# Computed changes to a minibinder against spermidine acetyltransferase

The starting design is an 84-residue minibinder that lies against a strand and a helix of spermidine acetyltransferase from Pseudomonadota. All structures and binding outcomes here are computer predictions, and none has been measured in an assay.

Target sequence: MSTRLSYIKVGQFNLDQVMALSVRDSEKHLIASNAEWLADAAHEPDALSFAIHAGPQAVGLISVIDPRVIEDAEEDFQPQHLYVWRLMIDQAHRGYGYGAAAIAFAAELARIMGLKGVSLTTMDRAAGNALPFYNSLGFQPTGRRLNGEVELLRDGVIAGDKTHA

Starting design: MEDEFILIFRLSETNSVIKFPYAPDKSRDIREIKRDLRFILRMLEDSGRSGIEFFFEKPSEFKDKAKNPKEAIKALKELLELLE

A model of the two together, with the target as the first chain:
């Protein structure tokens, strides 16, 4: 069930590896690259970003924000949910369940930190958006729309335990 | 290289491994280490701390150094003071 992945803090040791994921010159103007996003994220000191690794291979990027350190957090966050600010999986490594594993990692991290679960926003109107992916993971809309995106959350409690045995 | 180290946390439910690699001889790294330590300390100090293992690893000598959250917090605070 669980795939063992490593989540390596993005820094000077691995920045080039991360910037190389899912970045083609022909697509830079259509899809925000990791390089562009990381440059913006450098001005958000409360965000922590991790390269997702399957063994030695970098396969994606996940970035999280602890809303408890944000003043007036309820304006842009769910105050008791770890915020997933970015999740991307490299195009060559899609289809192996790495995105779902990264969300499970974020949910476990939230539990360890004493938060209720995970929240995020995502596009729901552009073709090929990630809403079906998050729905399949049990995310539910909060009823808010933030900066043109739908806000979702999922609690990481044992109550999601299965009766499938 | 010999002064490089990694803080490693294993999360028991997903078997995920979190790694924070550092090279403390370089003054630029100190600010990043301090930011990361804020996050790590919140992770260790809040409720729900069960199910996490902490390691302080140099390449050859310092594996499996702390499993107790209080000892991990103490070690990280001592590390922060050394980096001042």
């Amino acid at each position: 069930m669980s795939t063992r992945l490593s989540y390596i803090k993005v820094g000077q040791f691995n920045l080039d590896q991360v910037m190389a994921l899912s970045v083609r010159d022909s697509e830079k103007h259509l899809i925000a690259s990791n390089a562009e996003w990381l440059a913006d994220a450098a001005h958000e000191p409360d965000a922590l970003s991790f390269a997702i690794h399957a063994g030695p291979q970098a396969v994606g990027l996940i970035s999280v924000i602890d809303p408890r350190v944000i003043e007036d957090a309820e304006e842009d966050f769910q105050p008791q949910h770890l915020y997933v600010w970015r999740l991307m999986i490299d195009q060559a490594h899609r289809g192996y369940g790495y995105g779902a594993a990264a969300i499970a990692f974020a949910a476990e991290l939230a539990r360890i930190m004493g938060l209720k679960g995970v929240s995020l926003t995502t596009m729901d109107r552009a073709a090929g958006n990630a809403l079906p992916f998050y729905n399949s993971l049990g995310f539910q809309p909060t009823g808010r729309r933030l900066n043109g995106e739908v806000e979702l959350l999922r609690d990481g409690v044992i109550a999601g335990d299965k009766t499938h045995a | 290289m010999e002064d490089e180290f990694i803080l490693i946390f294993r999360l028991s439910e997903t078997n995920s491994v979190i790694k924070f690699p550092y090279a403390p001889d370089k003054s630029r790294d100190i600010r990043e280490i301090k930011r990361d330590l804020r996050f790590i300390l919140r992770m260790l100090e809040d409720s729900g701390r069960s199910g996490i293992e902490f390691f302080f690893e140099k390449p050859s000598e310092f594996k499996d150094k702390a499993k107790n959250p209080k000892e991990a917090i103490k070690a990280l605070k001592e590390l922060l003071e050394l980096l001042e």

The binder's second strand pairs with the target's Leu5 to Lys9 through backbone hydrogen bonds from Val17 and Lys19. Binder Leu11, Ile18 and Phe20 cover a nonpolar patch that includes target Phe50, Phe105 and Ile112, while the loop from Ser12 to Thr14 hydrogen-bonds to target Glu108. The binder's first helix reaches target Lys9 and Met113.

Each mutant carries changes to the parent, the best binder design up to that point.

## 1. S16P, V17L, A23G, F39L

Ser16 rests on target Tyr7 and Phe105, Val17 pairs with the target strand, Ala23 meets target Phe13, and Phe39 lies against target Leu48 and Met113. For predicted binding, these changes are highly detrimental. The mutant cannot be placed reliably. Proline lacks an amide hydrogen and may distort the pairing strand, though any of the four could contribute.

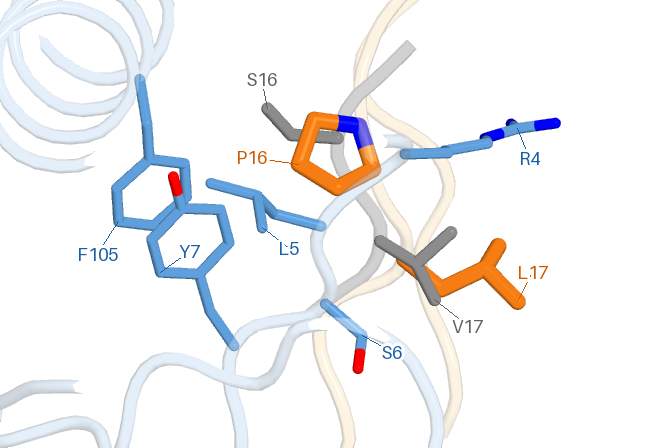
S16P and V17L near target Leu5, Tyr7 and Phe105, with old side chains gray, new ones orange and target residues blue. Only one of the repeated predictions is pictured each time, with dashes for its possible hydrogen bonds; the discussion ignores those that don't recur across predictions.

## 2. N15M, S50N

Asn15 grazes target Arg4, Leu5 and Glu108, and Ser50 grazes target Arg111 and Ile112. With these changes, predicted binding comes out weaker than for the parent. Met15 leans on target Glu108 and Asn50 hydrogen-bonds to the backbone of target Ile112. However, binder Ser12 and Glu13 lose their backbone hydrogen bonds to Glu108, which may outweigh the gains.

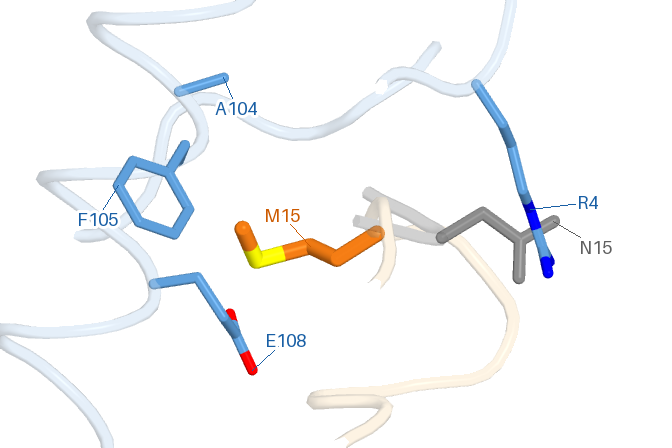
N15M near target Arg4 and Glu108.

## 3. S16A, P21E

Ser16 contacts target Tyr7 and Phe105, and Pro21 contacts target Ile8 and Phe13. The pair is predicted to help binding, and this mutant becomes the parent. Ala16 keeps Tyr7, Glu21 keeps Phe13, and binder Val17 gains packing on target Ser6. Alanine may suit the aromatic surroundings better than a hydroxyl does, but neither change is tested alone.

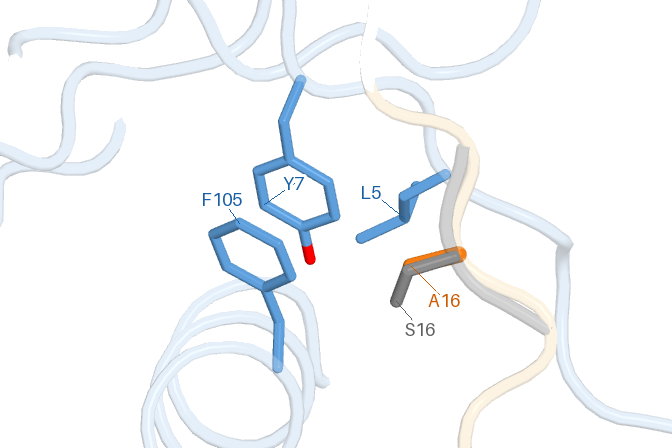
S16A near target Tyr7 and Phe105.

## 4. A23P, D29G, D36E, R49F

Ala23 starts out against target Phe13, and Asp36 forms a salt bridge with target Lys9. Asp29 and Arg49 have no lasting target contact. The mutant's computed affinity is higher than the parent's, so all four changes carry forward. Glu36 keeps the salt bridge, Pro23 only brushes target Gln12, and Gly29 and Phe49 stay clear. These contacts do not explain the gain.

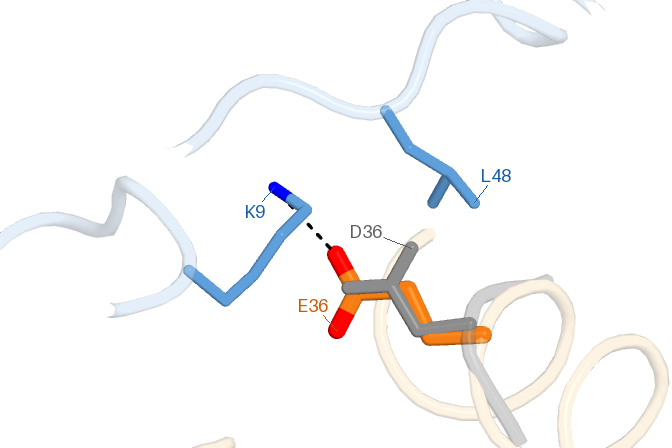
D36E near target Lys9 and Leu48.

## 5. E4I, S47F

Binder Glu4 has no regular contact, and Ser47, in the first helix, skims target Ile112. This mutant is predicted to bind far less strongly than the parent. No dependable complex emerges. A large ring at position 47 may crowd the interface edge, but E4I could also be responsible.

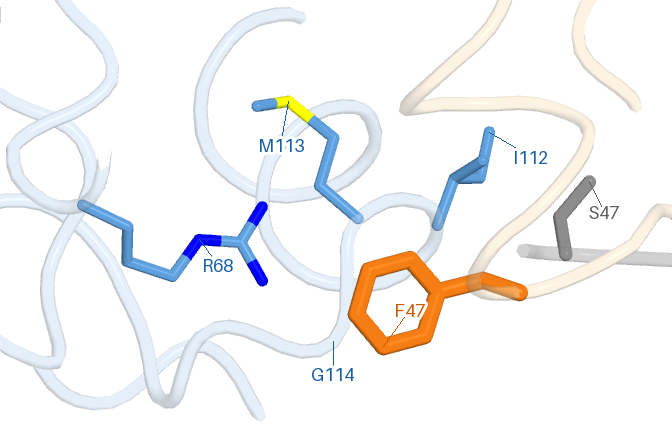
S47F near target Arg68, Ile112 and Met113.

## 6. V17A, F62G

Val17 pairs with the target strand and packs against target Arg4 and Ser6. Phe62, in the second helix, is away from the interface. The computed effect on binding is severely detrimental. Ala17 keeps the pairing but loses Arg4, and binder Met43 and Ile52 leave target Ile112. Glycine may also destabilize the binder's helix.

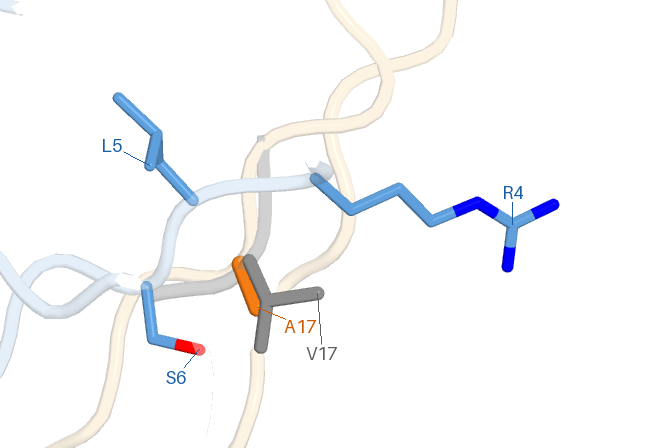
V17A near target Arg4, Leu5 and Ser6.

## 7. I18L, S47Y

Ile18 sits on target Phe50 and Phe105, while Ser47 lies just within reach of target Ile112. Modelled binding comes out much weaker than for the parent. Leu18 adds target Tyr7, and Tyr47 hydrogen-bonds to target Arg68 and lies along Ile112 to Gly114. The added contacts do not account for the loss, though leucine does favor strands less than isoleucine.

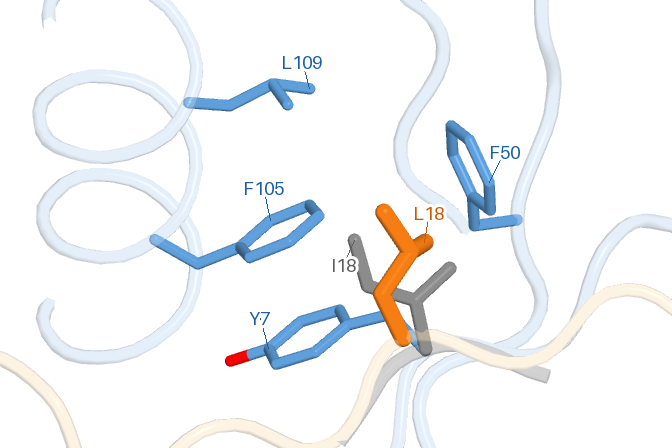
I18L near target Tyr7, Phe50 and Phe105.

## 8. L11I, K19R, D25P, F39I

Leu11 contacts target Phe105, Glu108 and Ile112, Lys19 pairs with target Tyr7 and Lys9, and Phe39 covers target Leu48 and Met113. Asp25 has no stable contact. The set is predicted to hurt binding badly. The binder's position becomes uncertain. Reshaping two nonpolar contacts at once may spoil the fit.

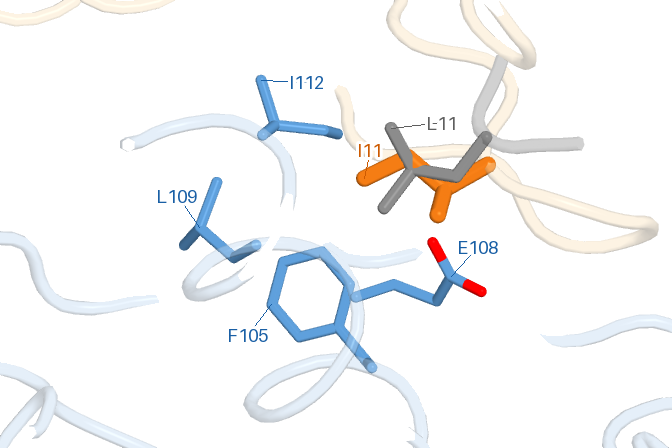
L11I near target Phe105, Glu108 and Ile112.

## 9. V17A, G48N

Val17 lies against target Arg4 and Ser6, and binder Gly48 is a loop residue with no lasting contact. The mutant's predicted affinity is far lower than the parent's. Ala17 retains only its backbone hydrogen bonds, and Asn48 adds no contact. Lost packing is a plausible cause, as is strain in a loop that may need glycine.

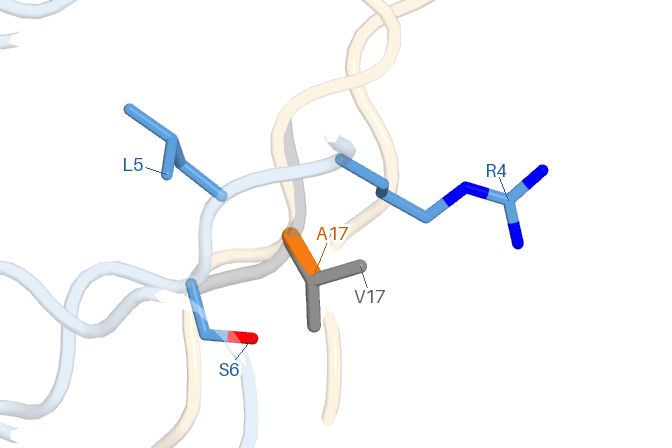
V17A beside target Arg4 and Ser6.

## 10. E4I, V17A

Binder Glu4 stays off the target, whereas Val17 touches target Arg4 and Ser6. In the model, this mutant binds much less strongly than the parent. Ile4 reaches target Phe13, which binder Glu21 leaves. Ala17 loses Arg4, and binder Met43 loses target Ile112 and Met113, suggesting a less favorable seating.

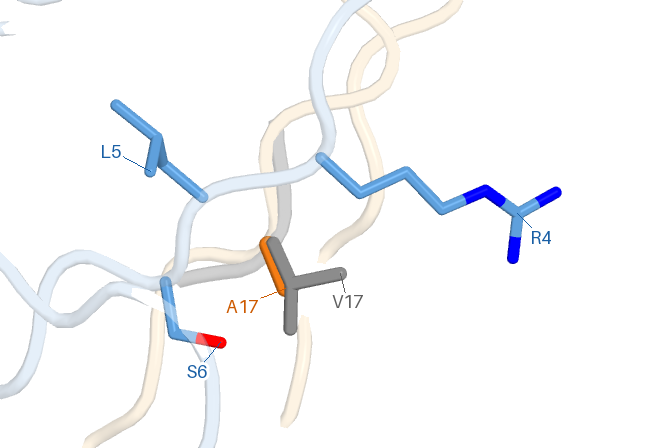
V17A against target Arg4 to Ser6.

## 11. I18L, E36D, I52Q, L79M

Ile18 contacts target Phe50 and Phe105, Glu36 bridges to target Lys9, and Ile52 rests on target Ile112. Leu79 is remote from the target. Together, the changes are strongly detrimental to predicted binding. Leu18 and Asp36 keep those partners, but Gln52 loses Ile112. Giving up this nonpolar contact may matter, although I18L is shared with mutant 7.

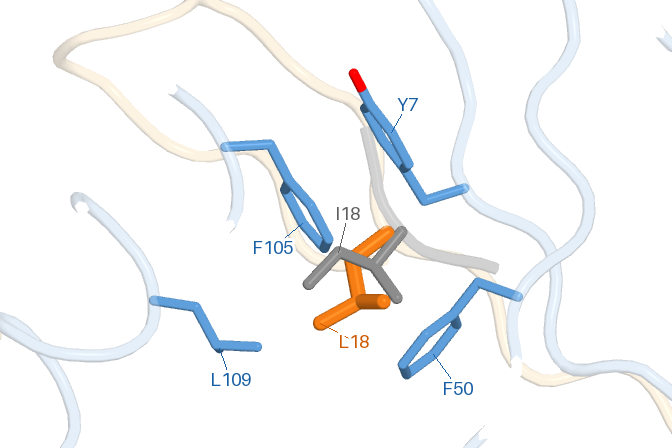
I18L beside target Phe50 and Phe105.

## 12. V17A, S47F

Val17 packs against target Arg4 and Ser6, and Ser47 grazes target Ile112. Computed binding comes out far weaker than for the parent. Ala17 loses both packing contacts, while Phe47 spreads over target Arg68, Ile112 and Met113. As with tyrosine, an aromatic ring here adds contact without any sign of benefit.

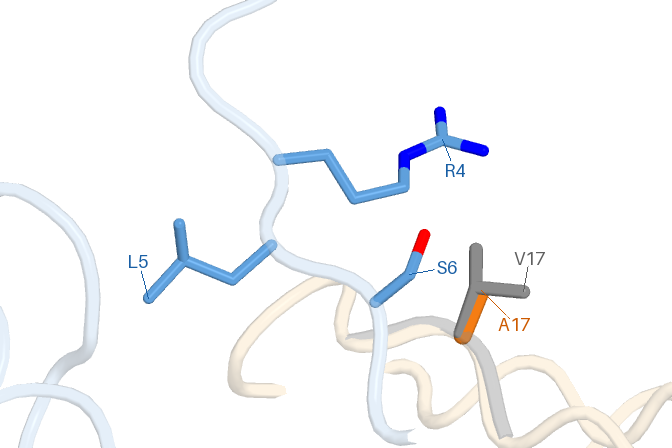
V17A near the target's Arg4, Leu5 and Ser6.

## 13. L11I, N15D, I18F, K19Y

Leu11 and Ile18 share target Phe105, Asn15 lightly touches target Arg4 and Glu108, and Lys19 pairs with the target strand and contacts its Ile8. These changes are expected to hurt binding greatly. No reliable placement is found. Phe18 may overfill the patch and Asp15 may repel Glu108, but the effects cannot be separated.

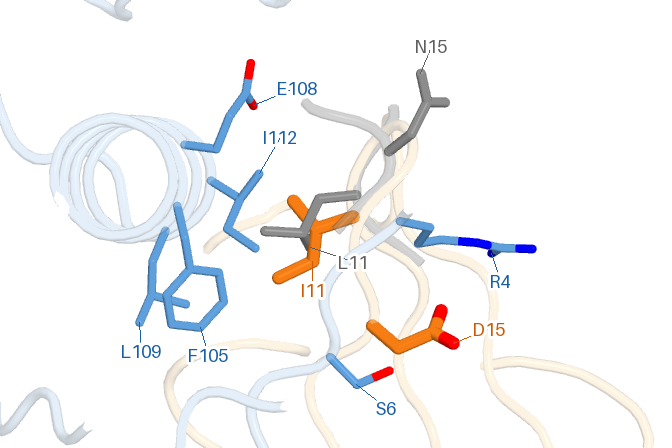
L11I and N15D near target Arg4, Phe105, Glu108 and Ile112.

## 14. E13R, F20D

Binder Glu13 makes a backbone hydrogen bond to target Glu108, and Phe20 lies on target Lys9 and Phe50. The mutant's modelled affinity is much lower than the parent's. Its docking is uncertain. The likelier cause is aspartate, which replaces a ring with a charge beside nonpolar Phe50, although E13R may contribute.

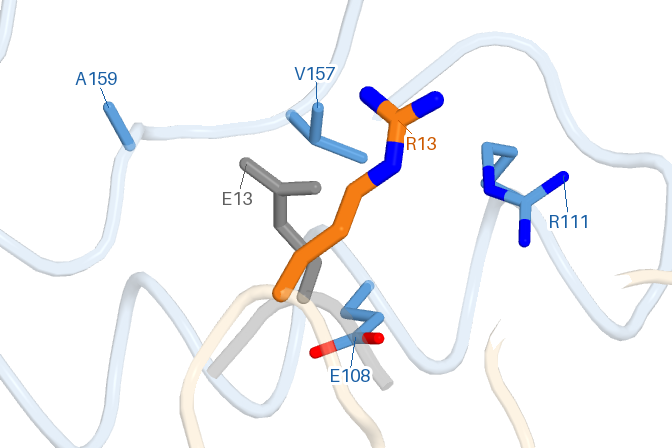
E13R near target Glu108 and Arg111.

## 15. E13S, R35M

Glu13 packs against target Glu108 and bonds to it through the backbone, while Arg35 touches target Pro45. This mutant is predicted to bind less strongly than the parent. Ser13 and Met35 preserve all these contacts, leaving the decline unexplained.

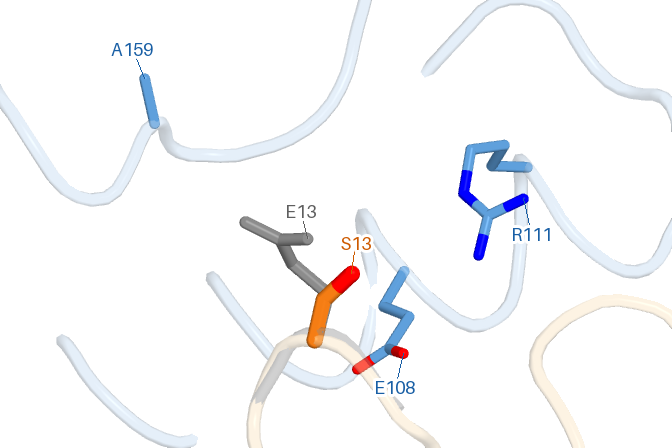
E13S near target Glu108 and Arg111.

## 16. S12K, V17A

Ser12 makes a backbone hydrogen bond to target Glu108, and Val17 contacts target Arg4 and Ser6. For computed binding, the pair is detrimental. Lys12 keeps the bond, and Ala17 again loses Arg4. Every mutant with V17A falls below its parent, which suggests that valine's branched side chain matters, though the change never appears alone.

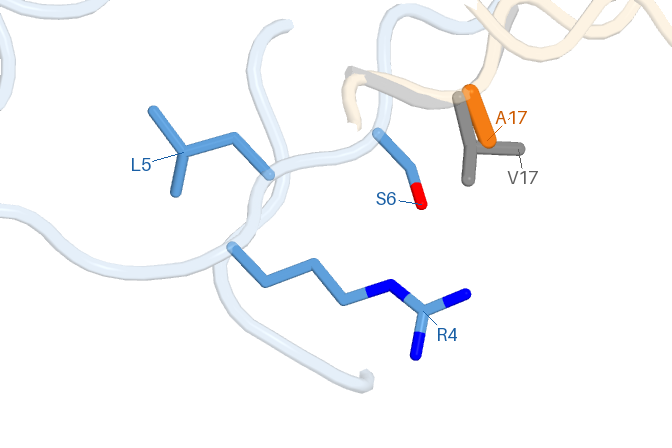
V17A alongside target Arg4 and Ser6.

## 17. F20H, E32D

Phe20 contacts target Lys9 and Phe50, and Glu32 forms a salt bridge with the same lysine. Predicted binding comes out far weaker than for the parent. His20 keeps Lys9 but loses Phe50, and Asp32 loses the bridge. Histidine is probably too polar for this patch, and aspartate too short to reach.

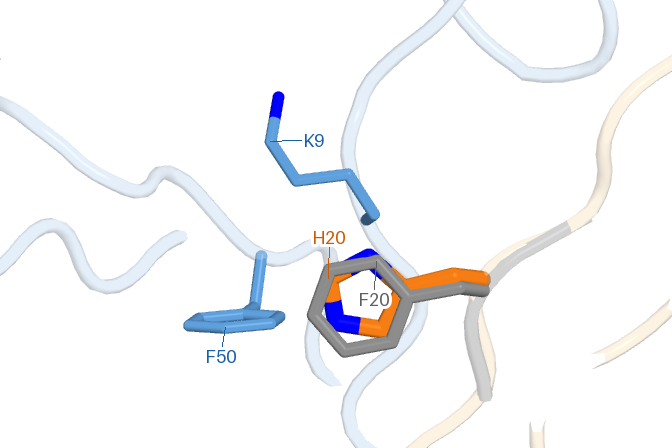
F20H near target Lys9 and Phe50.

## The best design and what the target favors

Mutant 4 is the best design, carrying S16A, P21E, A23P, D29G, D36E and R49F. Its interface is modelled with confidence, and its predicted binding is far better than that of the starting design.

Final design: MEDEFILIFRLSETNAVIKFEYPPDKSRGIREIKRELRFILRMLEDSGFSGIEFFFEKPSEFKDKAKNPKEAIKALKELLELLE

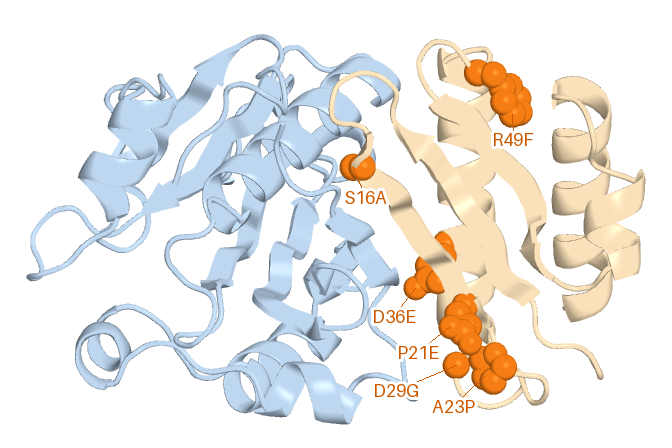
The final complex, with the target pale blue, the binder pale orange and the side chains that differ from the start as orange spheres.

Because every mutant combines changes, preferences at single positions are inferences. The predictions favor a binder strand paired with target Leu5 to Lys9, with a small alanine at position 16, valine at 17 and the backbone bonds of Lys19 intact. They favor nonpolar Leu11, Ile18 and Phe20 over target Phe50, Phe105 and Ile112, with Phe39, Met43 and Ile52 extending the cover around Ile112 and Met113. The polar anchors are the binder's 12 to 14 loop, hydrogen-bonded to target Glu108, and glutamates at 32 and 36 that reach target Lys9.

The predictions disfavor designs with proline at binder position 16, alanine at 17, reshaped side chains at 11 or 18, polar residues at 20 or 52, or aromatic rings at 47. Added contacts at the edge do not by themselves improve predicted binding.